Nineteen questions for a nanobody on a mixed-charge patch

How does a binder grip a surface that is greasy in one spot and charged in the next? A buried oily side chain wants company of its own kind, while a buried charge wants a partner of opposite sign. This site sets both problems side by side, with acids, bases and aromatic rings packed into one small area and a flexible, glycine-rich loop at its edge.

The target is a tRNA-intron lyase from Pleistophoridae, from a family of enzymes that cut introns out of precursor tRNAs. The binder is a nanobody, numbered sequentially along the chain shown. All the structures and binding changes described here come from a structure prediction model; nothing was measured in the lab.

Target sequence: MNHQKKLIRIKSYLTAAGYEISDGIKYGTDLLIYTHDKNKVHAKYACLAYDKQSYLSVVAVQRVVNGAGKILIFGDVKDDEVVFWRVERLSKRNEGDRMSGDNGG

Starting nanobody: QVQLVESGGGLVQAGGSLRLSCAASGRTFSYMSVGWFRQAPGKEREFVAVVSPSGGSTDYAHSVKGRFTISRDNAKNTVYLQMNSLKPEDTAVYYCAVSVLPDLYGPYPYWGQGTQVTVSS

Predicted complex (target, then binder):
């Protein structure tokens, strides 16, 4: 599934689940996700649609996102279902496991 | 997309134990945080316990700490609530709920139908 199709699926899923979302390009991500009314709170999450991003690109995005007090997550479509996982603190020993989402399975 | 079914409720004497189960449909349950909530007659629904997608993080309401244990078995798509040292005030309908995001504290858009727990004095 290409990145744009995946992003459409992720947006539809979040909206149907009652989350508010906005463009995340300011933080180098695809989306910002709000857990409450976005006119009253800052977004809690910044979301990248997973696309096998390089380790270095994810580390750079994570610094920006965490510096703004937000949590970086990946969204993906696995077996025709939308899933999300946190980008955990990255280190040399953990980079493969944390980026792939294998932690959830 | 996700459906939840609680089981394991029933009538038990004070001081007894019950184990509740929350079984989920779908292959994405292991990506979701799961919470247990309860509602006693005439009271507002209250938080009981929550577990992270991996099972590595948990939290509990103060009233149940040390007595209740939440755990999960992702291979079976099931989350458990072990309830020990039950008291009459634990009497309630118990619900499981999931967050589609990997966050312990919701929001929780998907809920089961509930299972009744009754603790007799």
């Amino acid at each position: 599934m290409n990145h744009q199709k995946k992003l459409i699926r992720i947006k539809s899923y979040l909206t149907a689940a009652g989350y508010e979302i906005s463009d995340g390009i300011k933080y180098g991500t695809d989306l910002l996700i709000y857990t409450h009314d976005k006119n009253k709170v800052h977004a809690k999450y910044a979301c990248l649609a997973y696309d096998k991003q390089s380790y270095l690109s994810v580390v750079a995005v994570q610094r920006v996102v965490n510096g703004a007090g937000k949590i970086l997550i990946f969204g993906d479509v696995k077996d025709d279902e939308v899933v999300f996982w946190r980008v955990e603190r990255l280190s040399k020993r953990n980079e493969g496991d944390r980026m792939s989402g294998d932690n959830g399975g | 997309q996700v459906q939840l079914v609680e089981s394991g409720g029933g009538l038990v004497q004070a001081g007894g134990s019950l184990r509740l189960s929350c079984a989920a449909s779908g292959r994405t349950f292991s990506y979701m945080s799961v919470g247990w909530f309860r509602q006693a007659p005439g009271k507002e629904r209250e938080f009981v316990a929550v577990v992270s997608p991996s099972g590595g993080s948990t939290d509990y309401a103060h009233s149940v700490k040390g007595r209740f244990t939440i755990s999960r078995d992702n291979a079976k798509n099931t989350v458990y609530l072990q309830m020990n040292s039950l008291k009459p005030e634990d009497t309630a309908v118990y619900y499981c709920a999931v967050s589609v995001l990997p966050d312990l504290y919701g929001p929780y858009p998907y809920w089961g139908q509930g299972t009744q727990v009754t603790v007799s004095s």

In the starting model, two of the nanobody's loops do most of the work. In CDR1, R27 forms a salt bridge with the target's D79, T28 hydrogen-bonds to E81, and Y31 lies against K78 and V83. In CDR3, L101 sits among the target's Y19, I33, Y45 and F84, its neighbor P102 covers F84, W85 and R86, and D103 pairs with K44. V100 touches Y13 and Y19, and P109 rests on A17. Each design below changes the current best, called the parent.

What if CDR1 gives up a tyrosine for an acid, Y31D, while CDR3 takes V100M?

Prediction: this design ranks far worse, and the parent stays as it is. Y31 had been lying against the target's K78 and V83, and V100 against Y13 and Y19. Neither new side chain is placed dependably. Aspartate has no ring to cover V83, which may contribute, but the two replacements can't be separated here.

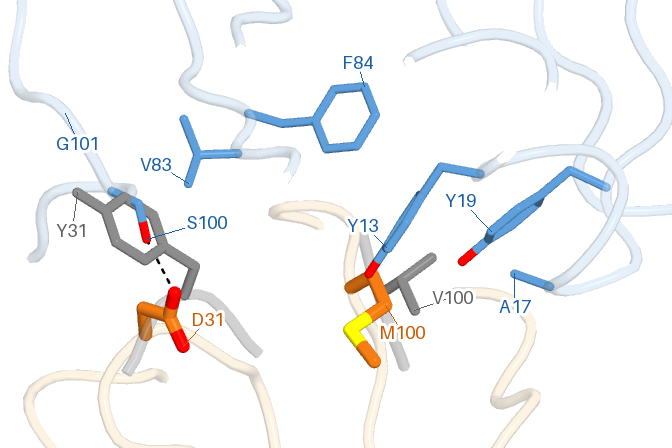
Close-up of Y31D and V100M, with old side chains gray, new ones orange and target residues blue, among them Y13, Y19 and V83. Only one of the repeated predictions is pictured each time, with dashes for its possible hydrogen bonds; some don't hold up in repeat predictions, and the text doesn't count them.

What does the same CDR1 position do with a long, positively charged side chain, Y31K?

Prediction: the replacement is strongly deleterious, and this time it stands alone. The parent is kept. The tyrosine's contacts with the target's K78 and V83 are no longer modelled with any certainty. A likely reason is that lysine is flexible and lacks the flat aromatic surface that tyrosine offers.

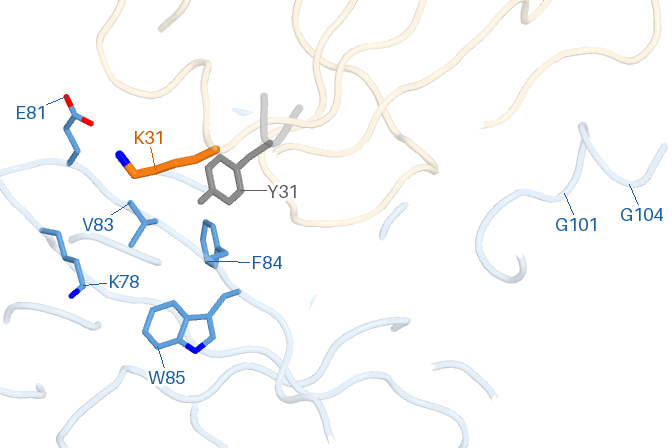
Close-up of Y31K, with the target's K78, V83 and W85 among the residues drawn.

Near the end of CDR3, can a branched aliphatic side chain stand in for proline, P109V?

Prediction: the replacement is neutral, so the parent is unchanged. P109 rests on the target's A17, and V109 makes only marginal contact with A17 and Y19. One small nonpolar side chain has replaced another, which probably explains why so little changes.

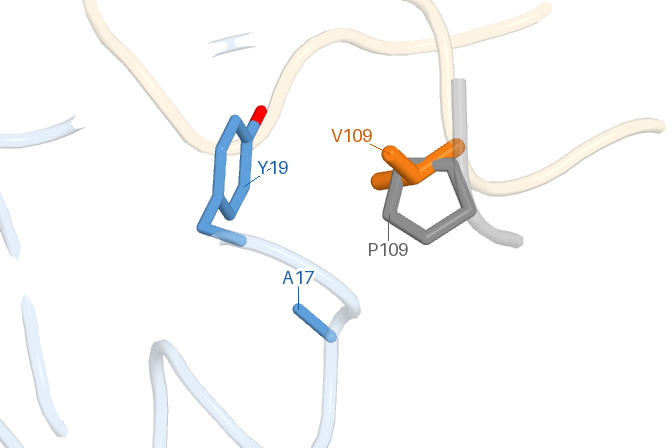
Close-up of P109V beside the target's A17 and Y19.

How does CDR3 respond to a large aromatic at one position and a smaller side chain at another, P102W with Y110V?

Prediction: binding comes out about the same, and the parent carries on. W102 keeps the proline's contacts with the target's F84, W85 and R86 and adds Y45 and I73. V110 has no lasting contact, though Y110 had little to lose. The whole pose also shifts: S99 and D103 gain hydrogen bonds to Y19, while T28 loses its contacts with E81. The gains may simply be offset by the losses.

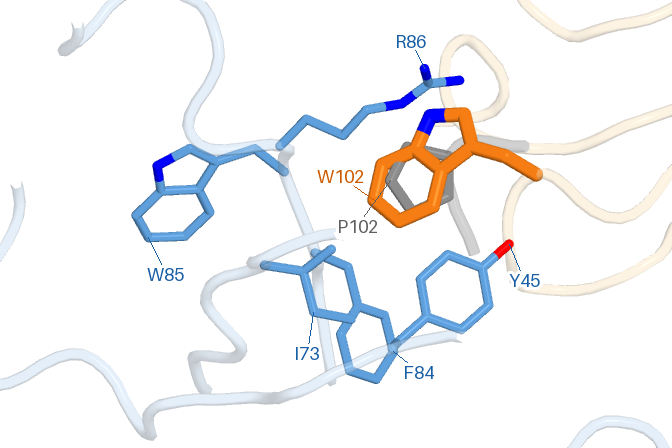
Close-up of P102W with the target's Y45, I73, F84, W85 and R86.

What if the leucine in the middle of CDR3 becomes an acid, L101E?

Prediction: this single replacement is expected to weaken binding severely, and it is dropped. L101 sits among the target's Y19, I33, Y45 and F84, and the model finds no reliable place for E101. Putting a negative charge into such a greasy pocket is probably costly.

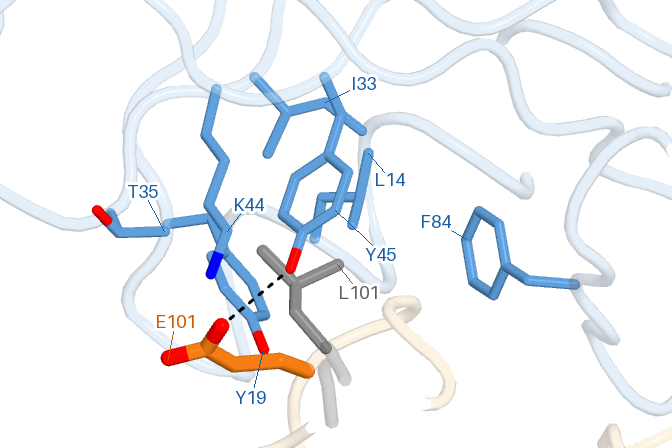
Close-up of L101E near the target's Y19, I33, Y45 and F84.

Can three contact positions be trimmed or reshaped together, Y31G, L101P and P102A?

Prediction: the design ranks far worse, and the parent is retained. All three parent residues touch the target: Y31 at K78 and V83, L101 in its pocket, and P102 across F84, W85 and R86. None of the replacements is positioned with confidence. The combined loss of side-chain surface is a plausible cause, but the share owed to each one is unknown.

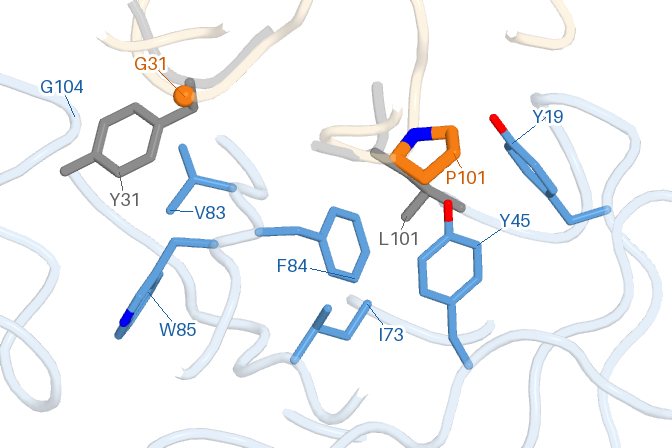
Close-up of Y31G and L101P, with the variant laid onto the earlier design's pose and the target's Y19, Y45, V83 and F84 among the residues drawn.

Does arginine, with its broader charged group, suit the CDR1 tyrosine position, Y31R?

Prediction: the replacement ranks worse, though the drop is smaller than the one computed for lysine. The parent keeps Y31. As with lysine, the new side chain has no trustworthy placement against the target's K78 and V83. Arginine also lacks an aromatic ring, which may be what this spot misses.

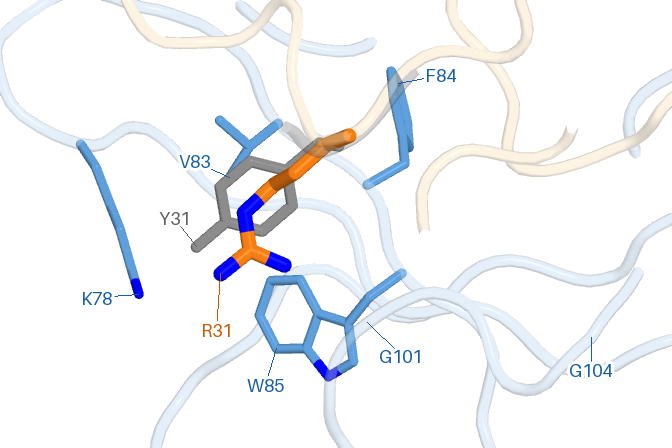
Close-up of Y31R, with the target's K78, V83 and W85 among the residues drawn.

What comes of two quiet changes, M32L in CDR1 and S99N in CDR3?

Prediction: the pair is predicted to strengthen binding, and both replacements are carried into a new parent. M32 had only grazed the target's Y13, and L32 has no steady contact. S99 had been just within reach of Y19, whereas N99 hydrogen-bonds to it. The longer polar side chain may help, but no design tests either replacement alone.

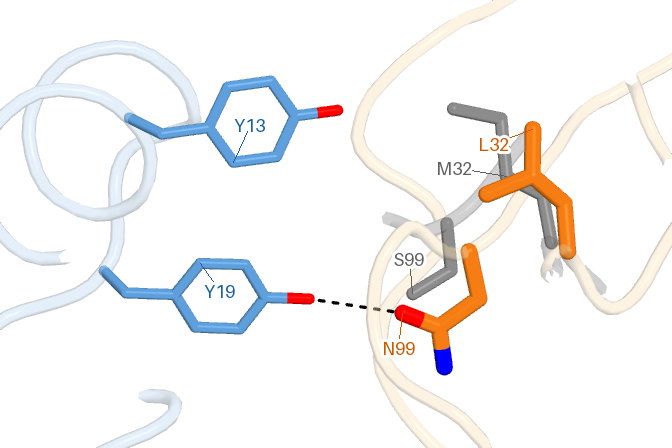
Close-up of M32L and S99N near the target's Y13 and Y19.

How does the new parent take S54N in CDR2 together with L101V and D103I in CDR3?

Prediction: binding is expected to be far weaker, and the parent stands. L101 fills the space between the target's Y19, Y45 and F84, while D103 pairs with K44 and hydrogen-bonds to Y45. S54 has no steady contact. None of the new side chains is placed reliably. Isoleucine can't replace aspartate's charge opposite K44, a probable part of the loss, though the three changes remain entangled.

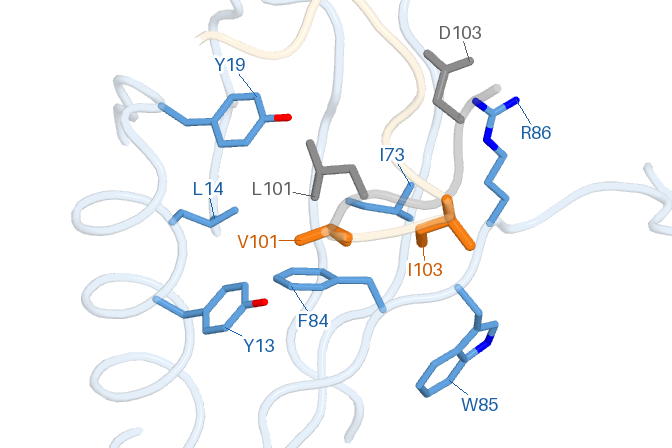
Close-up of L101V and D103I, with the target's Y19, F84, W85 and R86 among the residues drawn.

Can CDR2 be brought into play with S54Q, alongside V100L in CDR3?

Prediction: the design ranks worse, so neither replacement is kept. On paper the contacts look richer: Q54's side chain hydrogen-bonds to the backbone of the target's N103 and lies against G104, and L100 touches Y13 and Y19 just as V100 did. The contacts don't explain the drop.

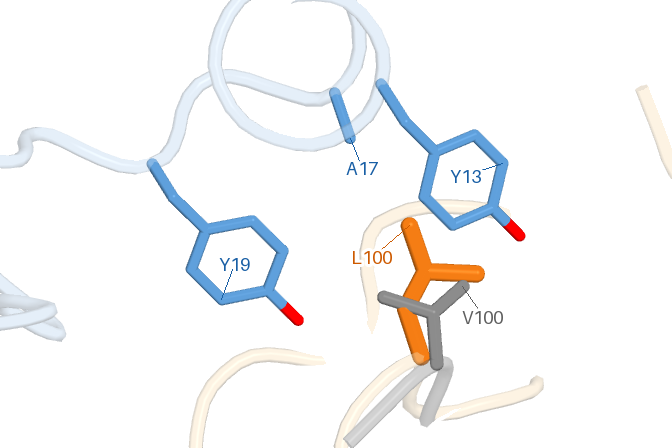
Close-up of V100L with the target's Y13, A17 and Y19.

What if the charge at the start of CDR1 is reversed, R27E?

Prediction: the replacement is deleterious, and the parent keeps its arginine. In this parent R27 hydrogen-bonds to the target's Y13 and, through its side chain, to the backbone of V82. E27 instead ends up close to D79, another acid. Repulsion between the two negative charges is a likely reason.

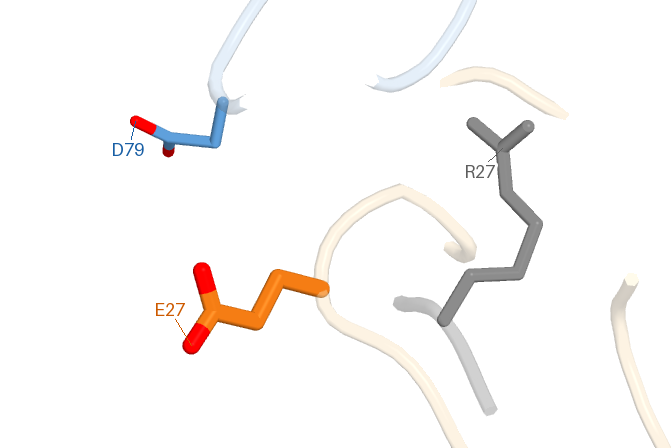
Close-up of R27E near the target's D79, with the old binder laid onto the new pose.

One residue earlier, what does a big aromatic do in place of glycine, G26Y?

Prediction: the effect is neutral, and the parent is left alone. G26 scarcely reaches the target's E81, while Y26 rests firmly against it. The extra contact brings no computed gain, perhaps because an acid offers an aromatic ring little greasy surface to cover.

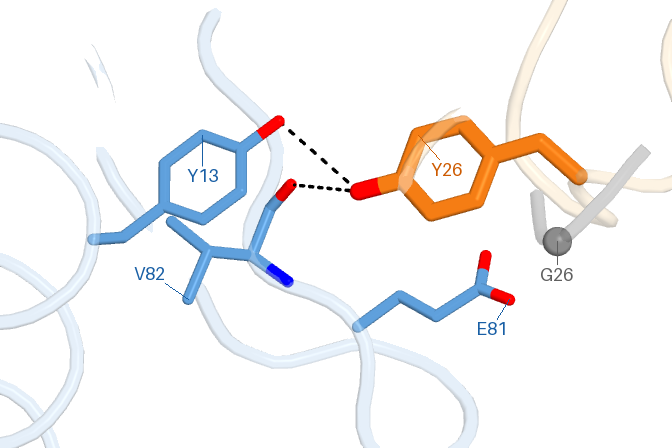
Close-up of G26Y with the target's Y13, E81 and V82.

Back in CDR2, what if S54 turns greasy, S54I?

Prediction: the replacement ranks worse and isn't adopted. Neither S54 nor I54 has a steady contact with the target, so the interface offers no explanation for the loss.

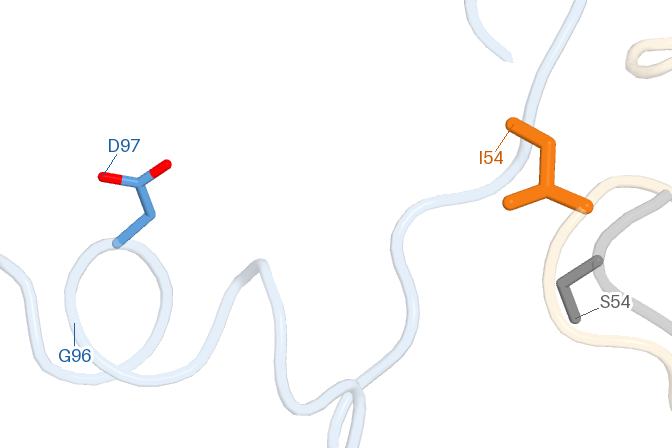
Close-up of S54I near the target's G96 and D97.

What does a small polar side chain do at the end of CDR3, P109S?

Prediction: this single replacement is beneficial, and S109 joins the parent. P109 had made only slight contact with the target's A17 and Y19. S109 sits against A17, and its side chain hydrogen-bonds to A17's backbone. That hydrogen bond, which proline's side chain can't make, is the probable source of the gain.

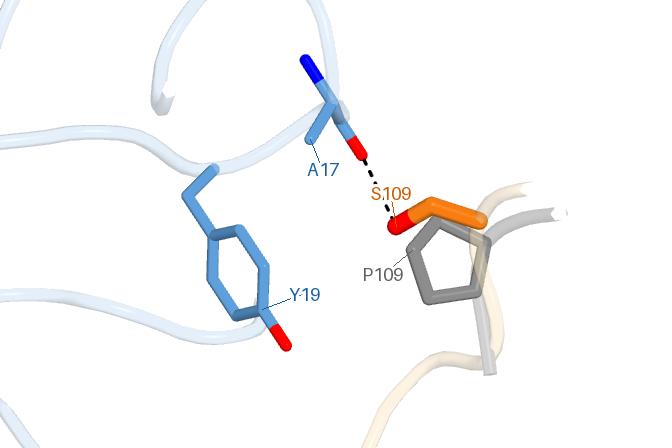
Close-up of P109S with the target's A17 and Y19.

How does CDR3 handle P102Y and Y105N together?

Prediction: binding is expected to drop sharply, and the parent is unchanged. P102 covers the target's I73, F84, W85 and R86, while Y105 only skims K44 and Y45. Both new side chains lack a dependable position. Tyrosine may be too bulky here, but the loss could equally come from Y105N.

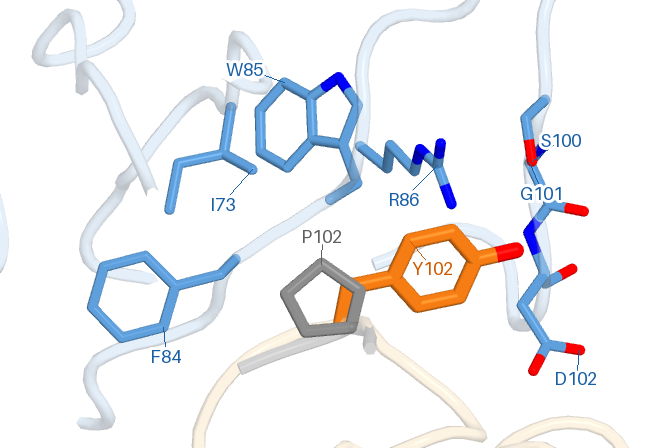
Close-up of P102Y, with the target's I73, F84, W85 and R86 among the residues drawn.

What if CDR3 takes three replacements at once, N99S, Y105R and S109V?

Prediction: the design ranks far worse, and the parent keeps N99, Y105 and S109. S99 has only a weak touch on the target's Y19 where N99 had a hydrogen bond. R105 finds no steady partner. V109 moves onto Y19 and gives up the hydrogen bond to A17's backbone. Losing two polar contacts probably hurts, but the three effects can't be told apart.

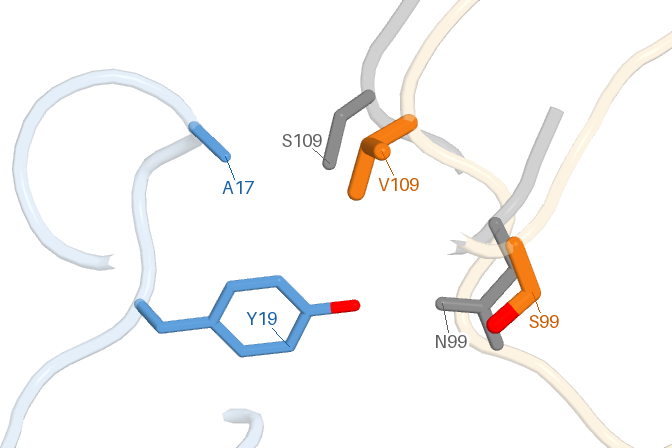
Close-up of N99S and S109V with the target's A17 and Y19.

What happens when one replacement falls in each loop, S33A in CDR1, S54D in CDR2 and P102G in CDR3?

Prediction: the combination is predicted to strengthen binding, and all three replacements enter the parent. The direct contacts look poorer at first. A33 and D54 have no steady contact, G102 keeps only a slight one with the target's R86, and the hydrogen bonds from T28 to E81 and from N99 to Y19 disappear. In return, S30's backbone hydrogen-bonds to N103, and Y31's side chain to the backbone of G101. A smaller residue at 102 may let the loops settle differently, though no design isolates it.

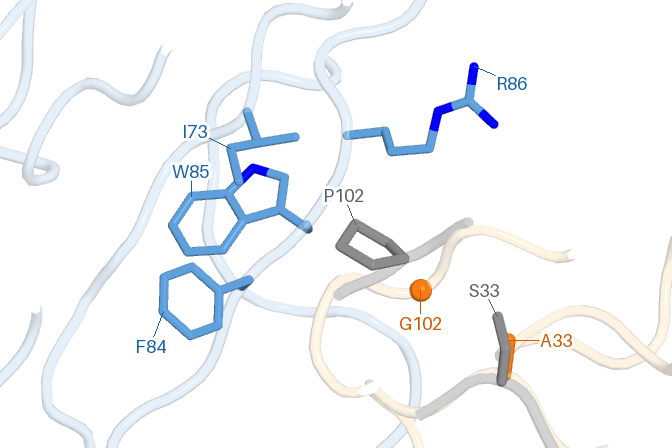
Close-up of S33A and P102G with the target's I73, F84, W85 and R86.

Can CDR1 swap both of its main anchors, R27Y and Y31I?

Prediction: the pair is strongly deleterious, and the parent remains. R27 had a salt bridge with the target's E81, and Y27 can't replace it, although its side chain hydrogen-bonds to the backbone of V82. Y31 had reached K78, V83, W85, G101 and N103, and I31 keeps only V83. Losing a charge pair and an aromatic ring together is a reasonable explanation, with the split between them unknown.

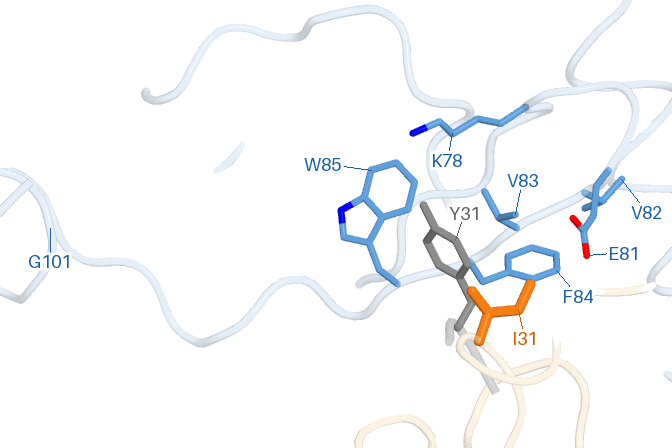
Close-up of Y31I, with the target's K78, V83, W85 and G101 among the residues drawn.

And what of a small polar residue in CDR1, Y31N, with D54S in CDR2 and Y105R in CDR3?

Prediction: the design ranks worse, and the parent is kept. N31 holds on to the target's V83 but loses the rest of the tyrosine's contacts. Neither residue at 54 has a steady contact, and R105 loses the backbone hydrogen bond that Y105 made to K44. The pose shifts too, and R27 picks up hydrogen bonds to Y13 and the backbone of V82. Asparagine's smaller surface may matter, but three replacements changed together.

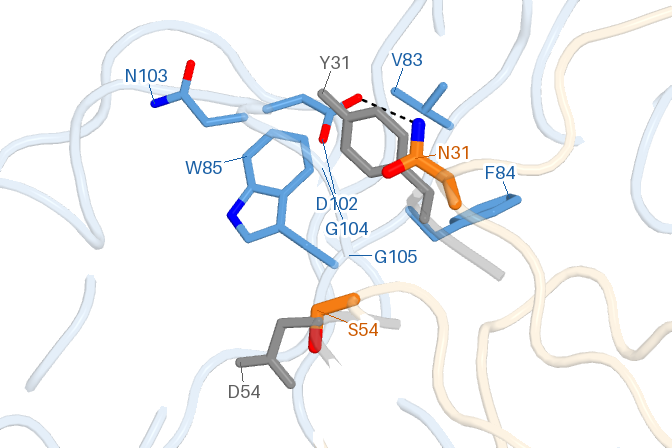
Close-up of Y31N and D54S, with the target's V83, W85, N103 and G104 among the residues drawn.

The overall best is therefore the parent that took on S33A, S54D and P102G, on top of M32L, S99N and P109S. It is predicted to bind far better than the starting nanobody, and its modelled interface is confident.

Final nanobody: QVQLVESGGGLVQAGGSLRLSCAASGRTFSYLAVGWFRQAPGKEREFVAVVSPDGGSTDYAHSVKGRFTISRDNAKNTVYLQMNSLKPEDTAVYYCAVNVLGDLYGPYSYWGQGTQVTVSS

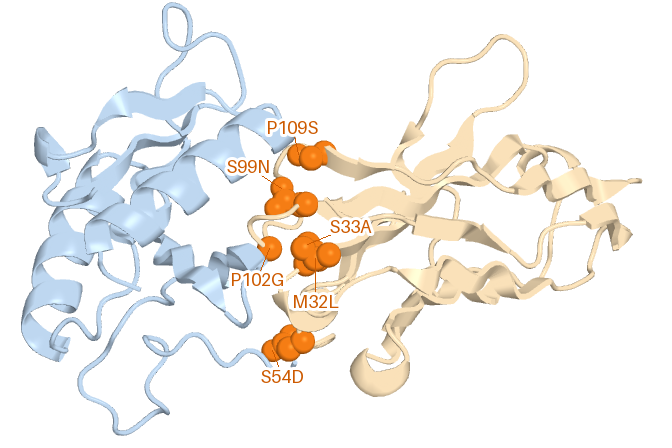
The whole final complex, with the target pale blue, the binder pale orange and the side chains that differ from the start shown as orange spheres.

What, then, does this target want from a binder? At the center, the predictions favor a greasy side chain at 101, held among the target's Y19, I33, Y45, I73 and F84. Leucine does this, and an acid there is heavily penalized on its own. Valine and proline appear only in losing combinations, so their own cost is uncertain. Beside it, an acid at 103 suits the target's bases, pairing with K44 and R86 in the final model. Its one replacement, isoleucine, was tested only in company.

In CDR1, position 31 favors tyrosine. Lysine and arginine each lose alone, and aspartate, glycine, isoleucine and asparagine all lose in combinations. An aromatic ring that can also hydrogen-bond fits the strand and the glycine-rich loop beside it. Position 27 favors a positive charge facing D79 and E81; an acid there is predicted to hurt.

At 109, a small polar side chain that can reach A17's backbone is favored over proline, while valine alone is no improvement. Position 102 is less settled: tryptophan comes out neutral and glycine wins, each alongside other replacements, so bulk there doesn't seem to be required. Position 54 calls for caution, since isoleucine loses alone without any contact to explain it, and aspartate's part in the winning trio is unproven. Y105 is also best left in place for now, as every design that changes it ranks worse, though never on its own.

The broader lesson is that more contact isn't always better. A tyrosine at 26 and a glutamine at 54 both add contacts without a predicted gain. What the predictions favor here is matched chemistry: grease in the central pocket, opposite charges around it, an aromatic ring at 31 and a small polar group beside A17.